Q: The target is an AsnC family transcriptional regulator from Archaeoglobales.

Target sequence: MENEICKSEIEDPVNKRILEGLLRNQTLDEIAEELNVAVRTVQNRIKQLEKRGCIVEKKKGVWEVNYRRIGLDTIAVVLLSVKNSRDDLVKLIEHLKRLDYVENVFEIIGGEFDLCVIVRFRGLEEAMKENDLFIRWMNRNGILVDDFKAYISGKTHKDHRRSII

Starting minibinder: MTDEEIFNAALNEFVKVSRNILDEYPQEPAPSPEAQAQMIRVFMNNLFQFVLIFLRDFKQAYPDIPIKYTPEEVYKIFLERLFA

A model of the two together, with the target as the first chain:
């Protein structure tokens, strides 16, 4: 039910532009300028989207898009091992940390893979484009991957951070 | 349009988008035959995953159109059209 509600919200051109702006980490002022509307209009739309669960406030005044509820929840689990030295593994990790679509980078303890990388894409075209750019980056930087597995998520059954407090 | 024509149109758009991505970023020379083999291996491994996303997206967009092909069959057709 909630996913269906948020799907109709992303078809509204103003809501779509606001969600795109939030995905690009734009300020509300920047979003309002691009829409040629008052900042209050953007704020009101954000409150409505938050109330429907389409976005989640992570910090005061900072919202994240709930991909699952807007129907664009493509998660990939990537397992890889690097053939090269530890220095090359560190270079790869630092690169992955800078990628906006990379949510997590875990070093694996005691296994055939060095890293587990959790990535989230808005859709197929982004996944294909970013995959191509990543392969090119590895080639330019001399990163040789000994093994590589990627698995695309199906239905997401739970997608919440564990609360510490 | 028939169900088959709708599916083929969507698949052809997926092929066109894939070609445009490959063409947008001109191939740089691989620094070694090993790097070239790696690039091909990783690319081919990921293409099947992209077919799975395509099929999920098609089912969401056209829930009343049955997909008469298996994912493996779609992958084969996709590869034939992409590299034709």
């Amino acid at each position: 039910m909630e996913n269906e509600i948020c799907k109709s919200e992303i078809e509204d051109p103003v809501n779509k532009r606001i969600l795109e702006g939030l995905l690009r980490n734009q300020t509300l002022d920047e979003i309002a300028e691009e829409l040629n509307v008052a900042v209050r209009t953007v704020q009101n739309r954000i409150k409505q989207l938050e109330k429907r669960g389409c976005i989640v406030e992570k910090k005061k005044g900072v919202w994240e898009v709930n991909y699952r509820r807007i129907g664009l929840d493509t998660i990939a689990v990537v397992l890889l091992s690097v053939k090269n030295s530890r220095d090359d593994l560190v270079k790869l990790i630092e690169h992955l940390k800078r990628l906006d679509y990379v949510e997590n980078v875990f070093e694996i303890i005691g296994g055939e893979f060095d890293l587990c990388v959790i990535v989230r894409f808005r859709g197929l075209e982004e996944a294909m484009k970013e995959n191509d750019l990543f392969i090119r980056w590895m080639n330019r930087n001399g990163i040789l991957v000994d093994d590589f597995k990627a698995y695309i998520s199906g239905k997401t059954h739970k997608d919440h951070r564990r609360s510490i407090i | 349009m028939t169900d088959e024509e709708i599916f083929n149109a969507a698949l052809n758009e997926f092929v066109k988008v894939s070609r445009n991505i490959l063409d947008e970023y001109p191939q740089e020379p691989a620094p070694s035959p090993e790097a070239q083999a790696q690039m091909i291996r990783v690319f081919m491994n990921n293409l099947f995953q992209f077919v799975l996303i395509f099929l999920r997206d098609f089912k969401q967009a056209y829930p009343d159109i049955p997909i008469k092909y298996t994912p493996e069959e779609v992958y084969k057709i996709f590869l034939e059209r992409l590299f034709a």

A: All structures and outcomes here are computed predictions, with no binding measured.

Q: What happens when binder Ile21 goes to Tyr and Gln38 to Leu?

A: Predicted affinity decreases. Ile21, in helix 1, rests against target Met128 and Lys129, while Gln38, in helix 2, hydrogen-bonds to the target backbone at Ile143 and Val145. The variant has no reliable docked structure. Tyrosine may be too bulky, and leucine's side chain cannot hydrogen-bond.

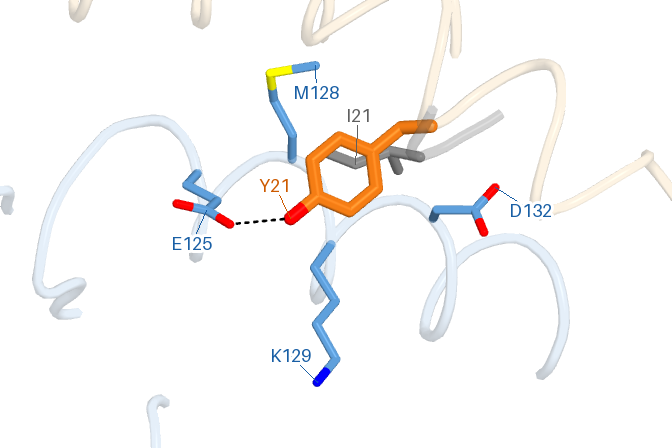
Binder Ile21 to Tyr, with the old side chain gray, the new one orange, and target Glu125, Met128, Lys129 and Asp132 blue. In every panel, a dashed line is a polar contact in that particular model; only those that persist from model to model count as bonds in the text.

Q: And Ser18 to Met with Phe50 to Val?

A: The calculation strongly disfavors it. Phe50, in helix 2, covers target Leu124, Ala127, Met128 and Asn131, whereas Ser18 only grazes Met128. No clear binding mode remains. Valine may underfill this largely nonpolar patch, or methionine may crowd it.

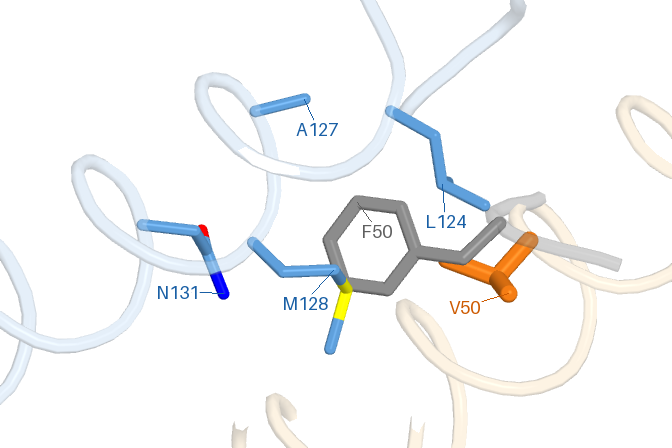
Binder Phe50 to Val beside target Leu124, Ala127, Met128 and Asn131.

Q: What about Glu34 to Ser with Phe50 to Ala?

A: Predicted affinity decreases sharply, and the binder's placement becomes uncertain. Serine cannot replace Glu34's salt bridge to target Lys83, and alanine leaves only a methyl group in place of the aromatic side chain. Either loss could matter.

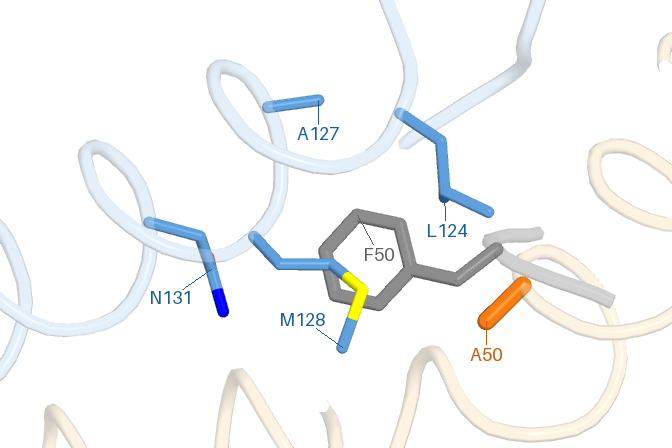
Binder Phe50 to Ala, overlaid on the parent's pose, with target Leu124, Ala127, Met128 and Asn131.

Q: How do Phe14 to Tyr and Glu34 to Phe fare?

A: They are strongly disfavored by the calculation. Phe14, in helix 1, lies against target Leu124 and Met128, where an added hydroxyl may be hard to bury. Phenylalanine at 34 also removes the charge facing target Lys83. No dependable complex emerges.

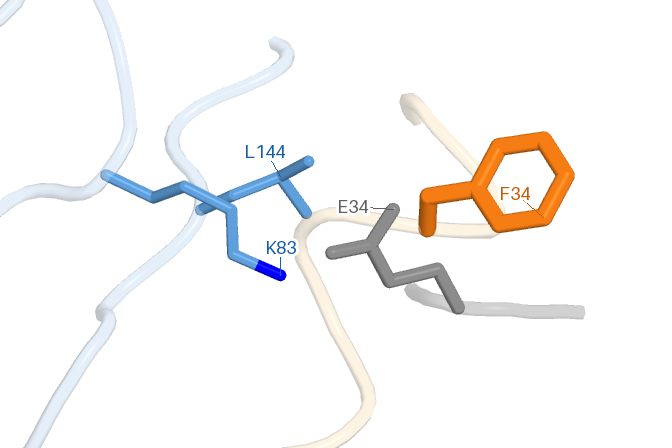
Binder Glu34 to Phe, overlaid on the parent's pose, with target Lys83 and Leu144.

Q: Suppose Phe14 goes to Leu and Ser18 to Ile?

A: Predicted affinity decreases. Both original residues lie near target Met128, and the variant cannot be placed with confidence. Since both replacements are nonpolar, the trouble may be shape.

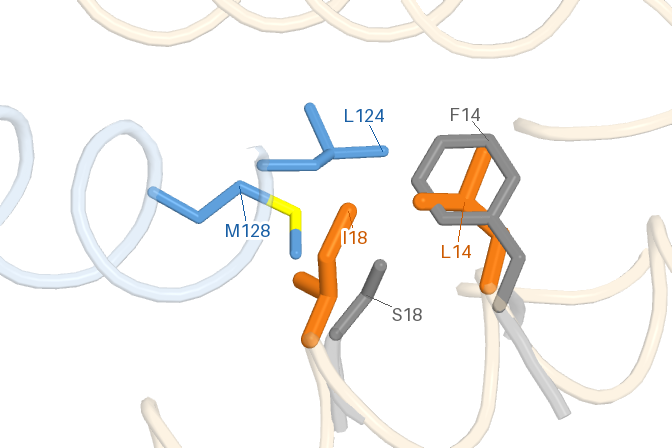
Binder Phe14 to Leu and Ser18 to Ile near target Leu124 and Met128.

Q: What do Phe50 to Ile and Ala61 to Lys do?

A: Predicted affinity increases greatly, and this variant becomes the parent sequence. Ile50 keeps target Ala127, Met128 and Asn131 but loses Leu124. Binder Ile21, Leu22 and Leu47 gain contacts with target Glu125, Asp132 and Met128, respectively, suggesting that the helices settle differently. Position 61, in helix 2, has no lasting target contact before or after, yet neither mutation can be credited alone.

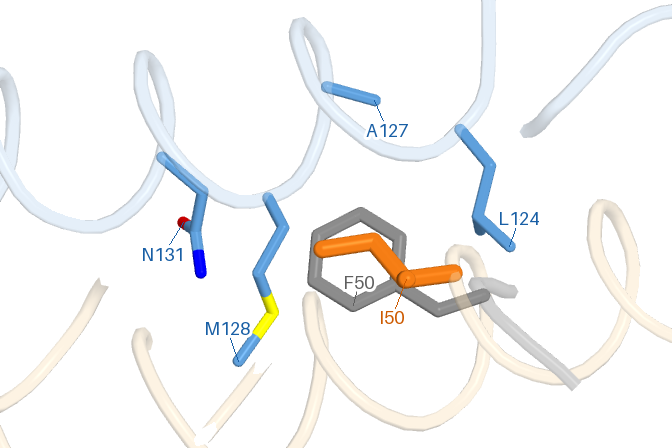
Binder Phe50 to Ile with target Leu124, Ala127, Met128 and Asn131.

Q: On that parent, what about Ile21 to Arg and Ile50 to Val?

A: The calculation heavily disfavors the pair and finds no convincing docking. Arginine may be repelled by target Lys129, which Ile21 touches, and valine offers less surface to target Ala127 and Met128.

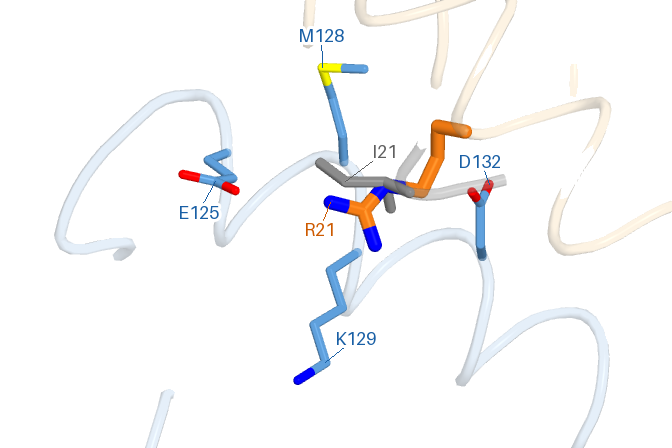
Binder Ile21 to Arg among target Glu125, Met128, Lys129 and Asp132.

Q: And Ile21 to Phe with Asp57 to Thr?

A: Predicted affinity decreases steeply, leaving no well-defined complex. A ring may not fit where Ile21 meets target Glu125, Met128 and Lys129. Asp57 only brushes target Leu124, but threonine there could weaken helix 2.

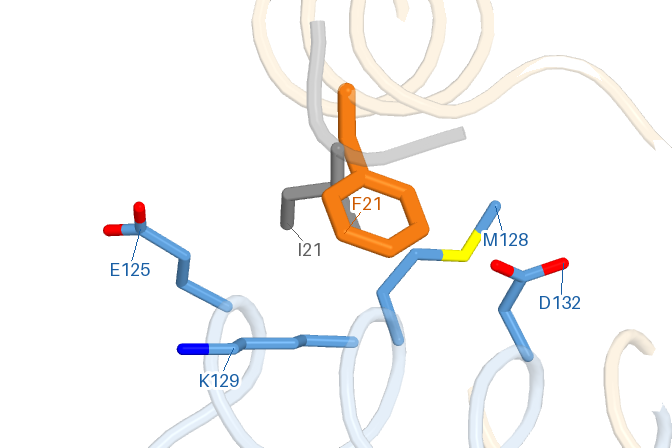
Binder Ile21 to Phe among target Glu125, Met128, Lys129 and Asp132.

Q: What follows from Gln38 to Trp and Ile50 to Leu?

A: A large decrease in predicted affinity, with the binding mode unresolved. Bulky tryptophan probably forfeits Gln38's hydrogen bond to the backbone of target Val145. Leucine branches differently from isoleucine and may fit less well against target Met128.

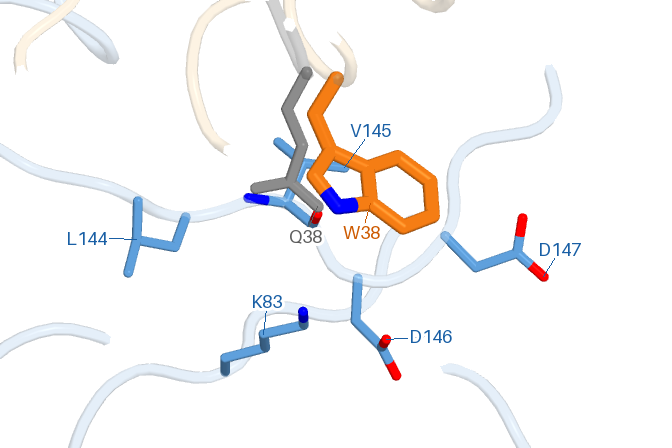
Binder Gln38 to Trp near target Lys83, Leu144, Val145, Asp146 and Asp147.

Q: How about Ala30 to Thr and Asn45 to Leu?

A: This variant is disfavored by the calculation. In the binder's loop, Thr30 loses alanine's light touch on target Asn139. In helix 2, Leu45 settles against target Phe148, which asparagine only skims. However, binder Ile53 loses target Thr74, and binder Arg56 loses its hydrogen bond to the backbone of target Asp73, perhaps outweighing that gain.

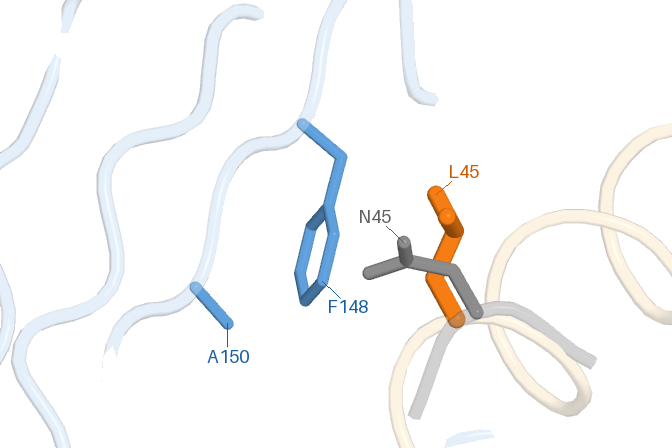
Binder Asn45 to Leu beside target Phe148 and Ala150.

Q: What if Phe14 and Ile21 both go to Val?

A: Predicted affinity is about unchanged, so the parent sequence stays. Val14 still reaches target Leu124, and Val21 keeps target Met128 and Lys129 while losing Glu125. Smaller nonpolar side chains seem tolerable here, at least together.

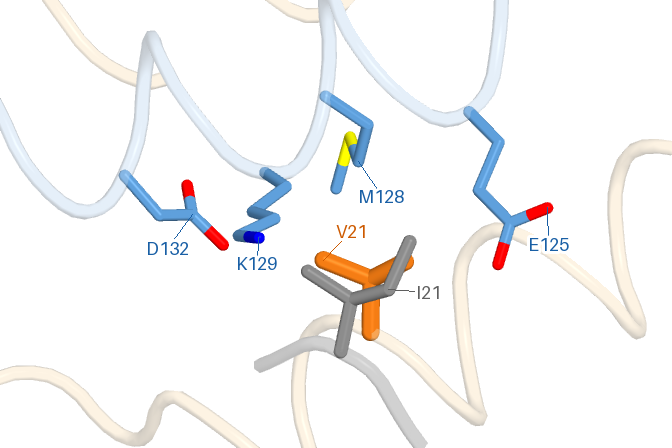
Binder Ile21 to Val with target Glu125, Met128, Lys129 and Asp132.

Q: And Ala30 to Ser with Ile50 to Phe?

A: The calculation favors this variant, which becomes the parent sequence. Ser30 hydrogen-bonds to target Asn139, and the restored Phe50 regains target Leu124. In helix 1, Glu24 gains a salt bridge to target Arg136, Tyr25 hydrogen-bonds to target Asp132, and Ile21 trades target Glu125 and Met128 for Asp132. The added polar bonds may explain the gain, though the mutations' shares cannot be separated.

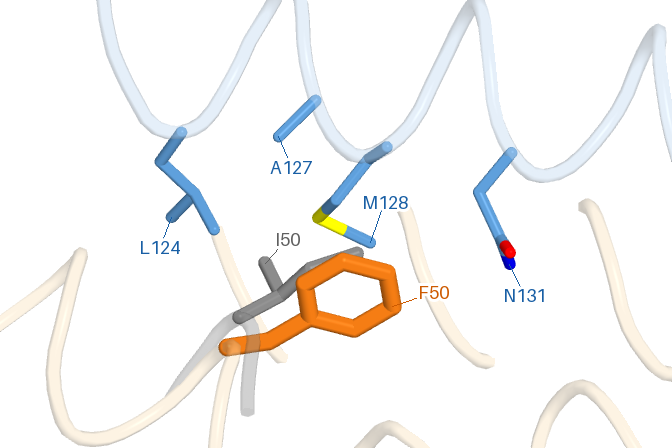
Binder Ile50 to Phe with target Leu124, Ala127, Met128 and Asn131.

Q: What about Pro29 to Ser and Phe54 to Trp?

A: The calculation is essentially indifferent, and neither is kept. Loop residue 29 bonds to target Asn139 through its backbone, which serine preserves. Trp54, in helix 2, leans on target Leu124 as phenylalanine does.

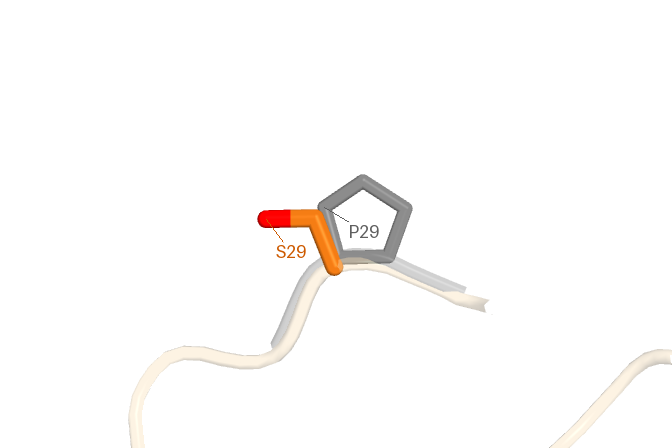
Binder Pro29 to Ser, with no target residue near enough to draw.

Q: How do Ala35 to Ile and Asn46 to Arg fare?

A: Predicted affinity decreases greatly. Both lie in helix 2. Ile35 presses on target Asn139, Gly142 and Leu144, where alanine makes little contact, and Arg46 retains the hydrogen bond to target Asn131 and the contact with Phe148. These local contacts do not explain the drop. The loss of binder Glu24's salt bridge and Tyr25's hydrogen bond may contribute.

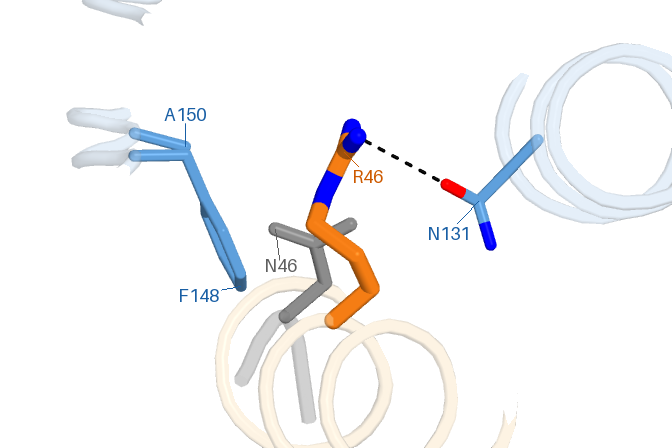
Binder Asn46 to Arg beside target Asn131, Phe148 and Ala150.

Q: And Glu13 to Lys with Gln36 to Lys?

A: Predicted affinity holds roughly steady, and the parent sequence stands. Before and after, position 13 has no persistent target contact and position 36 merely grazes target Asn139, so the new charges probably lie too far out to matter.

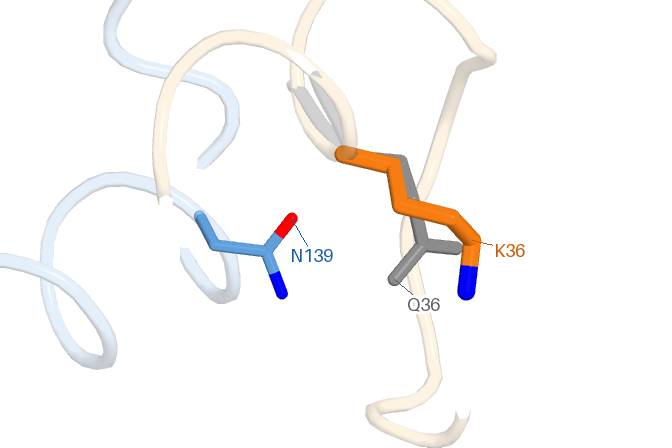
Binder Gln36 to Lys near target Asn139.

Q: What happens with Ile21 to Leu and Arg41 to His?

A: Predicted affinity hardly moves, and neither mutation is retained. Leu21 touches target Asp132 as isoleucine does. His41, in helix 2, loses arginine's hydrogen bond to the backbone of target Val145, suggesting that this bond is dispensable.

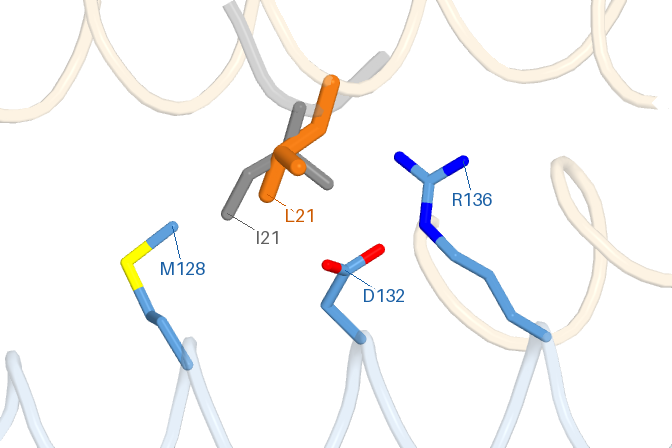
Binder Ile21 to Leu with target Met128, Asp132 and Arg136.

Q: Which design comes out best overall?

A: It carries Ala30 to Ser and Ala61 to Lys, with Phe50 restored: MTDEEIFNAALNEFVKVSRNILDEYPQEPSPSPEAQAQMIRVFMNNLFQFVLIFLRDFKQKYPDIPIKYTPEEVYKIFLERLFA

Its predicted affinity is far above the start's, and its interface is modelled with confidence.

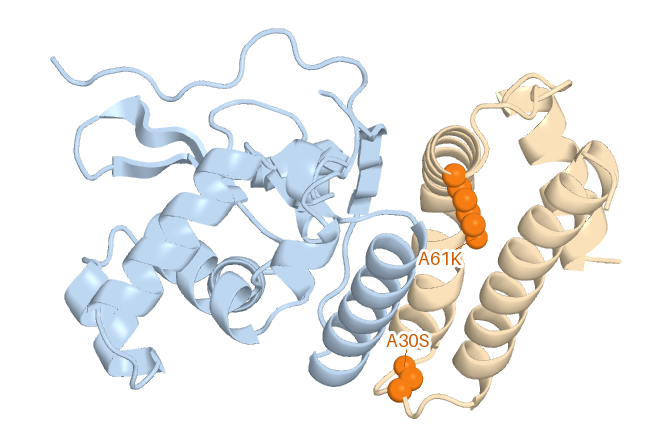
The final complex, with the target pale blue, the binder pale orange, and the side chains from Ala30 to Ser and Ala61 to Lys as orange spheres.

Q: What does this target want from a binder?

A: The predictions favor nonpolar cover over target Leu124, Ala127 and Met128, from Phe or Ile at binder position 50, supported by Phe14 and an aromatic residue at 54. Binder Met39, Val42 and Ile53 extend this cover to target Ile135, Phe148 and Ile152. Position 21 appears to suit a modest aliphatic side chain.

Around that core, they favor polar partners: binder Glu24 for target Arg136, Tyr25 for Asp132, Ser30 for Asn139, Glu34 for Lys83, Asn46 for Asn131, and Gln38 for the backbone around Val145. Binder Lys61 is retained, though contacts reveal no role for it.

They disfavor variants with rings or Arg at 21, with Ala, Val or Leu at 50, or with Glu34, Gln38 or Asn46 replaced. Because the mutations come in pairs, each of these preferences is an inference.